Scientist: The target is a DUF6894 domain-containing protein from Alphaproteobacteria: MPRYFFHVRDGQSLPDRTGKELPNISAAKQQAVHLAGGLLKADNGAFWSGEEWQMEVVDEAGLVLFTLDFLATESPAVRAGRSAGQG

The starting nanobody, numbered sequentially rather than by an antibody scheme, is: QVQLVESGGGLVQAGDSLRLSCAASGRTSDIYVMAWFRQAPGKEREFVAAIWVLVEKPYYADSVRGRFTISKDNAKNTVNLRMNSLKSEDTAIYYCAADTEGEIYAVTKEKYYDYWGQGTQVTVSS

Predicted starting complex, target first:
Amino acid sequence: MPRYFFHVRDGQSLPDRTGKELPNISAAKQQAVHLAGGLLKADNGAFWSGEEWQMEVVDEAGLVLFTLDFLATESPAVRAGRSAGQG
Amino acid sequence: QVQLVESGGGLVQAGDSLRLSCAASGRTSDIYVMAWFRQAPGKEREFVAAIWVLVEKPYYADSVRGRFTISKDNAKNTVNLRMNSLKSEDTAIYYCAADTEGEIYAVTKEKYYDYWGQGTQVTVSS
């Protein structure tokens, strides 16, 4: 089974040194969404201190297969009232 | 199926350090989060620390932040809890727990962990 690595950047680098064996890239995409959802839900608001959250999924050769990007954009009115989104 | 075995508990003096280990076996590839909980006599079990095992992202209870470190040993399917600057308030049975569902909304809630170890006693004398 191919092995996929799920590297995360959430204001800091969180490399996946273990990887997960999955049958194909479709399974890797499903796993990526599942893991990203868990991490974002459990993050206790740290996502809002940064302007974006990224997962980069690579194969055993280090080739980037796809990325997931989560970006929060506050309205100008909210940003004008305070310094939000510092990461 | 996953089995978890804690080790490293014991009797220490306040200010000392101690390292707990949780060895996972079975279908360890199904594990998303590993955590430590503790239960002091007469108290409810409380969250101590958790780690997302794939990306090694740690979480800590406020009462232990800066003193305890959770880490993964990639070679042994083992999660360690290094406990520094121990206090008498840290006396408890420490339990290892694992989430294999990946549907965890809060790492601090016991209800999200479907496998548990038997516990290891840590006693901190003043």

How does it sit?

Colleague: Its CDR2 loop lies across the target's helix at Leu35 and Leu39 and the neighbouring strands and loops, while CDR1 and CDR3 meet that helix around His34. All structures and outcomes here are computed, not measured.

Scientist: Take Val55Ala. This CDR2 valine packs against the target's Val8 and Leu39.

Colleague: That is a predicted loss, with no reliable placement on the target. In this setting, the smaller side chain may give up useful hydrophobic contact.

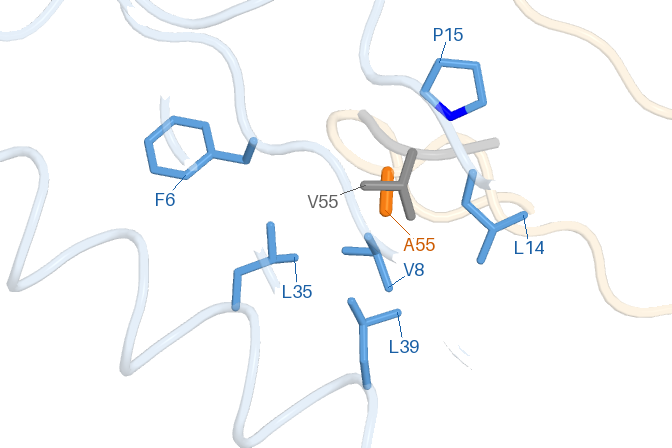
Val55Ala near target Val8 and Leu39, with the old side chain gray, the new one orange and target residues blue. In every panel, a dashed line is a polar contact in that particular model; the text goes by what most predictions agree on, which may be fewer bonds.

Scientist: What about Tyr32Lys, Tyr105Arg and Val107Gly? Tyr32 hydrogen-bonds to target Gln31 and lies against His34, Tyr105 rests on Lys41, and Val107 grazes Ala42.

Colleague: A large predicted loss leaves the pose uncertain. Arginine might repel Lys41, but the mutations cannot be separated.

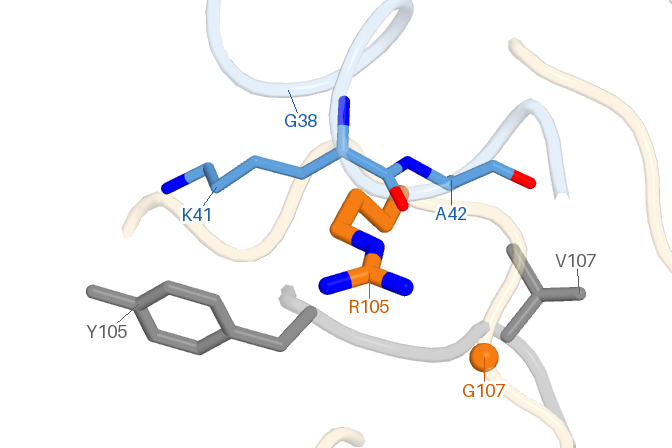
Tyr105Arg and Val107Gly overlaid on the earlier pose, near target Lys41 and Ala42.

Scientist: And Trp52Phe, Glu101Leu and Gly102Thr? Trp52 covers target Leu35, Gly38, Leu39 and Ala42, and the other two make backbone hydrogen bonds to His34.

Colleague: The prediction hardly moves. Phe52 misses Leu35 and both hydrogen bonds go, but the binder's Lys57 and Tyr59 reach Leu39, perhaps compensating. The starting design remains the template.

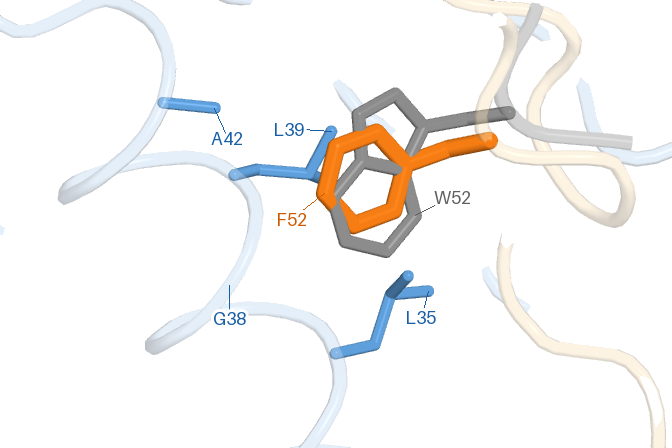
Trp52Phe beside target Leu35, Gly38, Leu39 and Ala42.

Scientist: Consider Val55Leu with Lys57Arg. Val55 meets target Val8 and Leu39, while Lys57 forms salt bridges with Asp10 and Asp43 and leans on Leu14.

Colleague: They bring a large predicted loss and no dependable pose. Both keep their chemical character, so shape may be the difficulty.

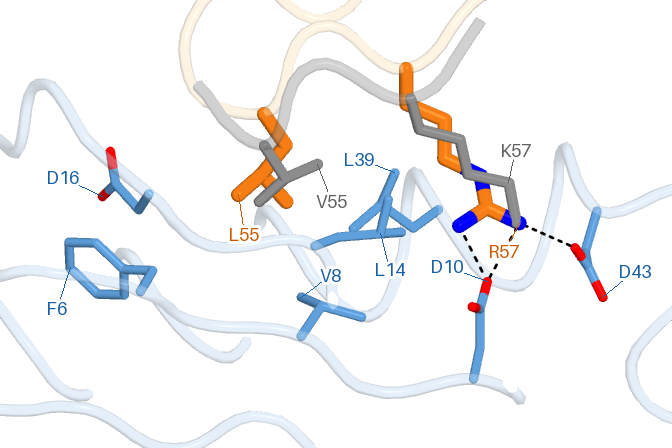
Val55Leu and Lys57Arg near target Val8, Asp10, Leu39 and Asp43.

Scientist: How about Tyr32Phe, Leu54Gly and Tyr59Ser? Tyr32 contacts target Gln31 and His34, Leu54 sits against Phe6, Asp16 and Gly19, and Tyr59 against Ala42.

Colleague: This is a predicted loss, without a settled position. Removing a hydrogen-bonding hydroxyl and two packing groups probably strips away too much.

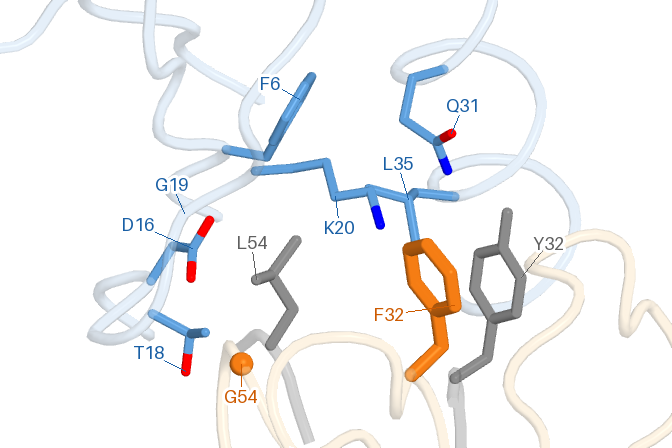
Leu54Gly and Tyr32Phe near target Phe6, Gly19 and Gln31.

Scientist: Then Leu54Lys, Glu101Asn and Glu103Gln? Leu54 occupies that patch by target Phe6, Glu101 bonds to His34 through the backbone, and Glu103 brushes His34 and Lys41.

Colleague: The predicted loss is large, and the placement unclear. Partly burying lysine's charge could be costly, as could removing acids near Lys41.

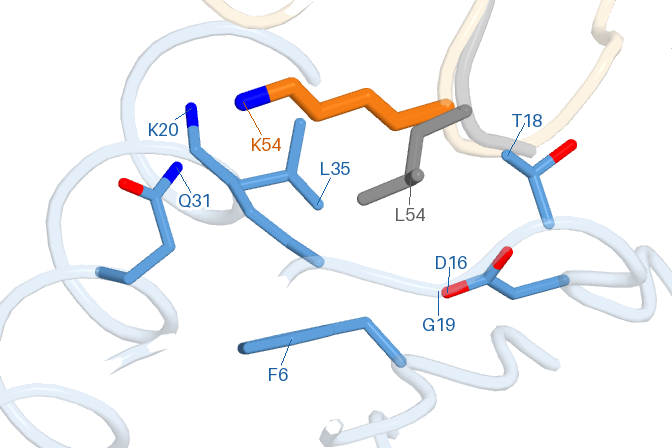
Leu54Lys overlaid on the earlier pose, near target Phe6, Asp16 and Gly19.

Scientist: Take Leu54Pro, Gly102Ser and Tyr105Phe. The old residues touch the target's Phe6 patch, His34 and Lys41, respectively.

Colleague: Again there is a large predicted loss and no trustworthy pose. Proline constrains the backbone and lacks leucine's reach, making it a plausible, unproven cause.

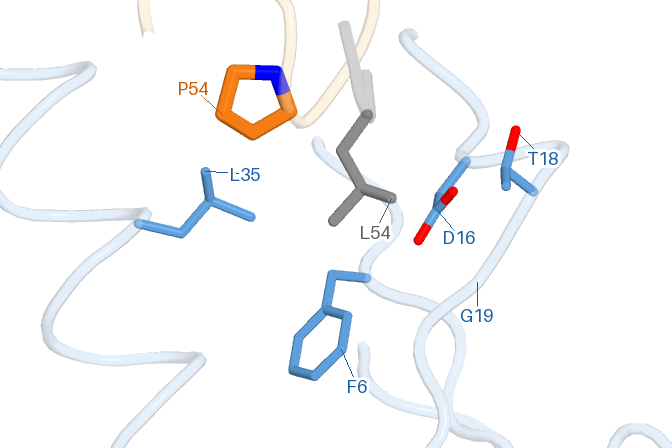
Leu54Pro near target Phe6, Asp16 and Gly19.

Scientist: What of Glu56Gln with Gly102His? Glu56 skims target Arg17, and Gly102 has its backbone bond to His34.

Colleague: Together they give a large predicted loss, with the docking unresolved. Glutamine removes a charge complementary to Arg17, and histidine may crowd the helix, although threonine passed at 102 in another combination.

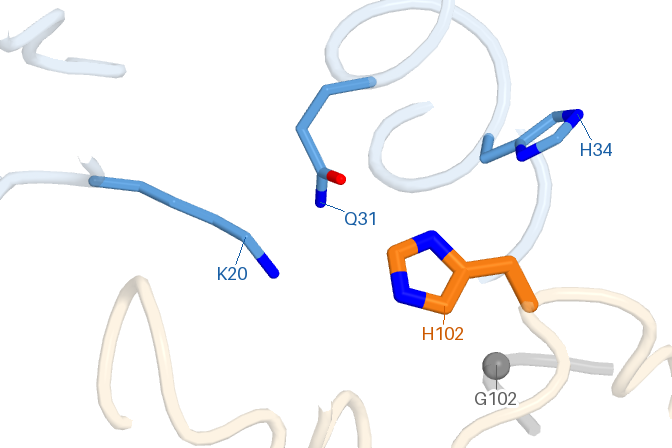
Gly102His near target Gln31 and His34.

Scientist: And Leu54Lys with Glu56Trp, replacing the packing by target Phe6 and the light contact with Arg17?

Colleague: A large predicted loss follows, with no convincing pose. Every design replacing Leu54 has lost ground, suggesting that leucine suits this patch, though it never changes alone.

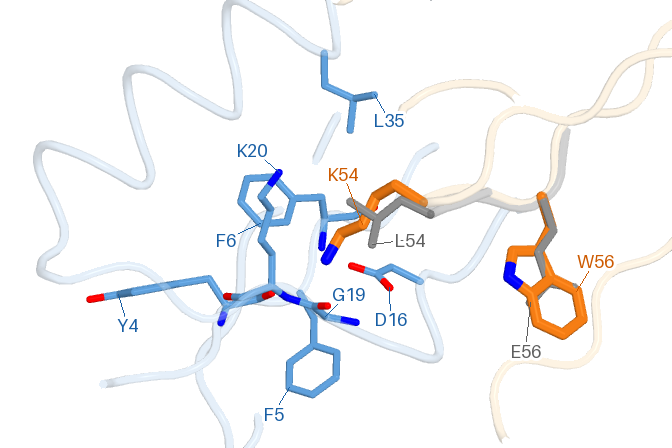
Leu54Lys and Glu56Trp overlaid on the earlier pose, near target Phe6 and Asp16.

Scientist: Consider Ser29Asp, Trp52Tyr and Val55Ile. Ser29 has a backbone bond to target Lys20, Trp52 spans Leu35 to Ala42, and Val55 touches Val8 and Leu39.

Colleague: It comes out as a predicted loss. Asp29 keeps the bond but approaches the target's Glu21, where like charges may repel. Tyr52 bonds to Gly38's backbone but leaves Ala42, and Ile55 adds Leu14.

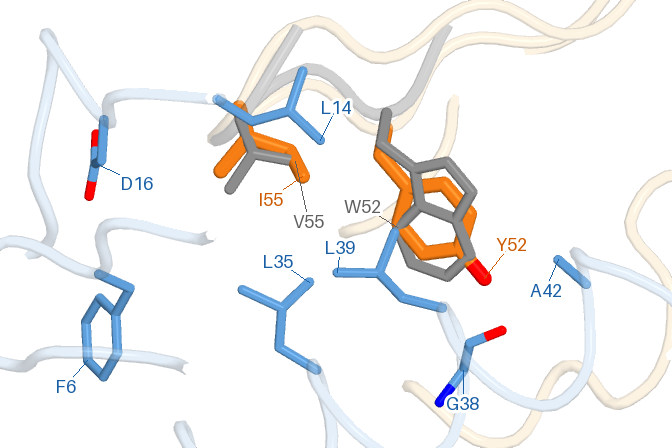
Val55Ile and Trp52Tyr near target Leu14, Gly38 and Leu39.

Scientist: What about Pro58Ile? This CDR2 proline has no stable contact with the target.

Colleague: That yields a predicted gain and becomes the template. Ile58 makes no lasting contact either, so contacts don't explain it. Replacing proline may let neighbouring Lys57 and the loop settle differently.

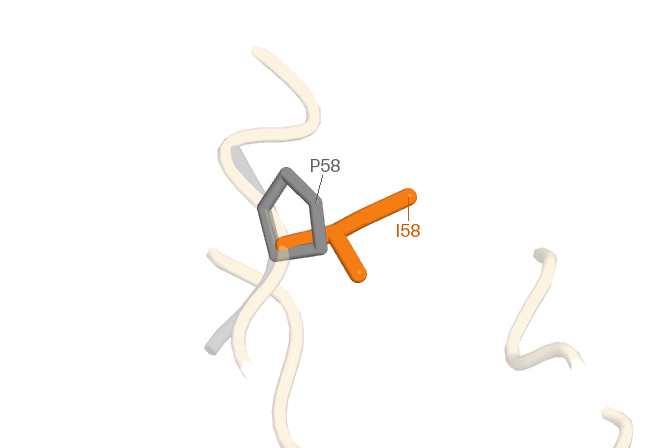
Pro58Ile, with no target residue close enough to draw.

Scientist: And Ile104Leu with Tyr105Glu, in CDR3? Ile104 grazes target Gly38, Lys41 and Ala42, and Tyr105 rests on Lys41.

Colleague: The pair is a predicted gain, and both join the template. Leu104 keeps the same light contacts, while Glu105 just brushes Lys41 and Ala42. Negative charge near Lys41 may help, but no salt bridge appears and either mutation could be responsible.

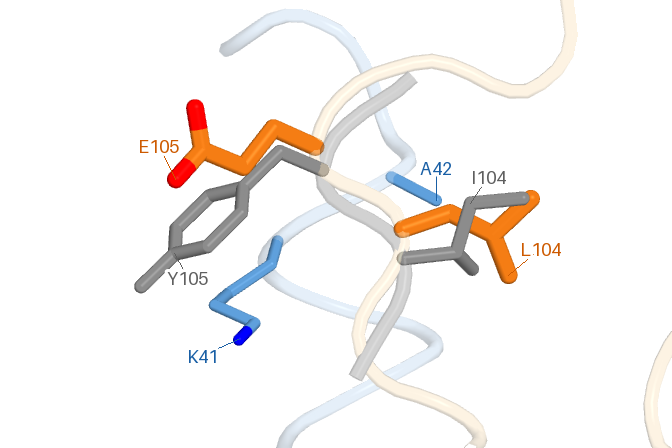
Ile104Leu and Tyr105Glu beside target Lys41 and Ala42.

Scientist: How do the binder's Met34Ile and Ala106Asp fare? Neither old residue consistently touches the target.

Colleague: The prediction is essentially unchanged, so neither is kept. The replacements also stay off the interface.

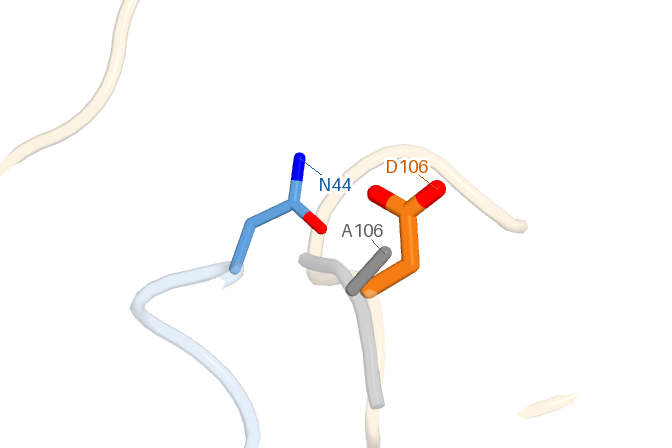
Ala106Asp near target Asn44.

Scientist: Then Thr100Val, at a CDR3 position without regular target contact?

Colleague: It is neutral in the prediction, and the template stands. Val100 adds no contact. The salt bridge from Lys57 to target Asp43 disappears, so that link may be dispensable here.

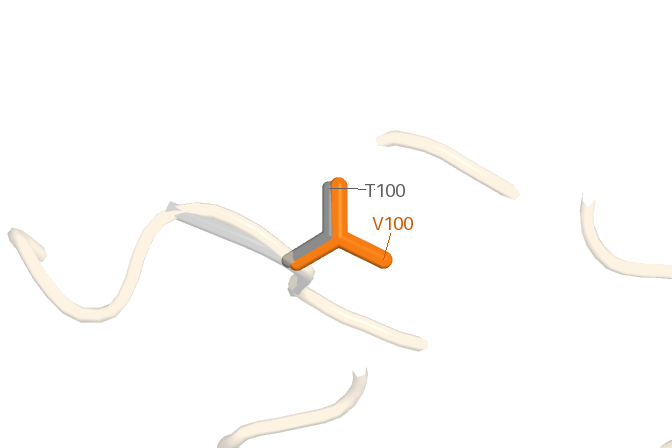
Thr100Val, with no target residue within drawing range.

Scientist: And Ala106Asp alone, where the alanine stays clear of the target?

Colleague: No appreciable change is predicted, and it is not retained. The aspartate finds no steady partner, which probably explains the indifference.

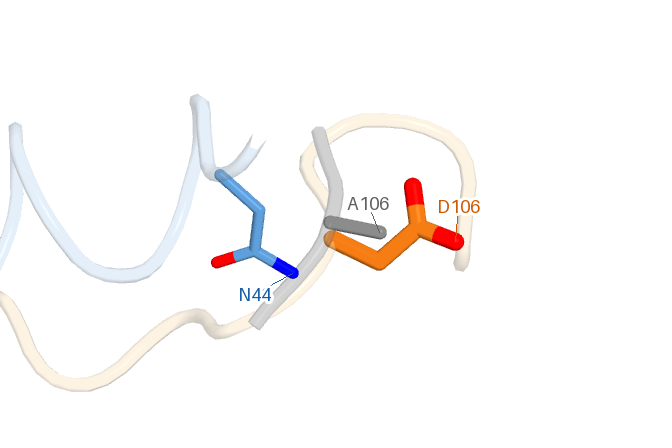
Ala106Asp beside target Asn44.

Scientist: Take Met34Ile, Val55Ala and Thr108Ser. Of these binder residues, only Val55 has stable contacts, with target Val8 and Leu39.

Colleague: Here there is a predicted gain, and all three enter the template. Ile34 and Ser108 stay off the interface, and Ala55 keeps only Val8. Leu54 trades target Phe6 for Thr18 and Leu35, while Glu56 forms a salt bridge with Arg17, suggesting that CDR2 reseats. Val55Ala alone was a predicted loss in the starting design, so its effect apparently depends on context, and it cannot take sole credit.

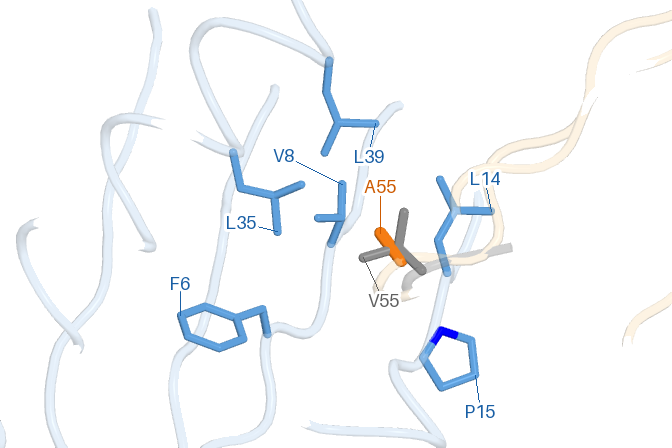
Val55Ala near target Val8, Leu35 and Leu39.

Scientist: What about Glu103Asp with Lys109Arg? Glu103 now lies against target His34, and Lys109 has no persistent contact.

Colleague: The prediction stays level, so the template holds. Asp103 exchanges His34 packing for a salt bridge with Lys41, perhaps an even trade, and Arg109 stays away.

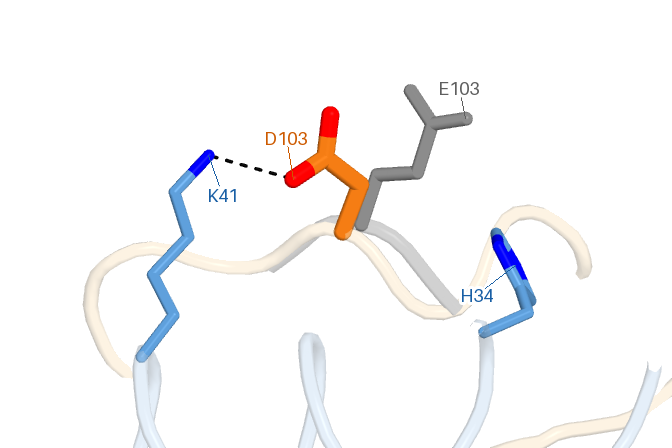
Glu103Asp near target His34 and Lys41.

Scientist: Which design is best overall?

Colleague: The one carrying Met34Ile, Val55Ala, Pro58Ile, Ile104Leu, Tyr105Glu and Thr108Ser, a large predicted gain over the start with a confidently modelled interface: QVQLVESGGGLVQAGDSLRLSCAASGRTSDIYVIAWFRQAPGKEREFVAAIWVLAEKIYYADSVRGRFTISKDNAKNTVNLRMNSLKSEDTAIYYCAADTEGELEAVSKEKYYDYWGQGTQVTVSS

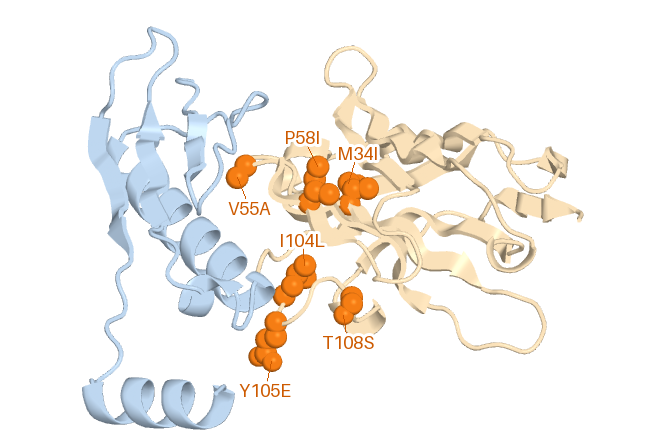
The final complex, with the target pale blue, the binder pale orange and changed side chains as orange spheres.

Scientist: So what does this target want from a binder?

Colleague: The predictions favor a hydrophobic CDR2 centre: an aromatic at 52 over the target's Leu35 to Ala42, leucine at 54 by Gly19 and Leu35, and a small residue at 55 against Val8, with alanine suiting only the later context. Isoleucine is preferred to proline at 58.

Complementary charges surround that centre, with the binder's Glu56 at target Arg17, Lys57 at Asp10 and Asp43, and Glu105 by Lys41. The binder's Tyr32, Glu101 and Glu103 hold the helix around Gln31 and His34, while framework Lys72 and Asn74 hydrogen-bond to target Thr18.

The predictions discourage replacing Leu54 or Tyr32, enlarging 55, and putting positive charge near target Lys41 or negative charge near Glu21, though these warnings all come from combined mutations.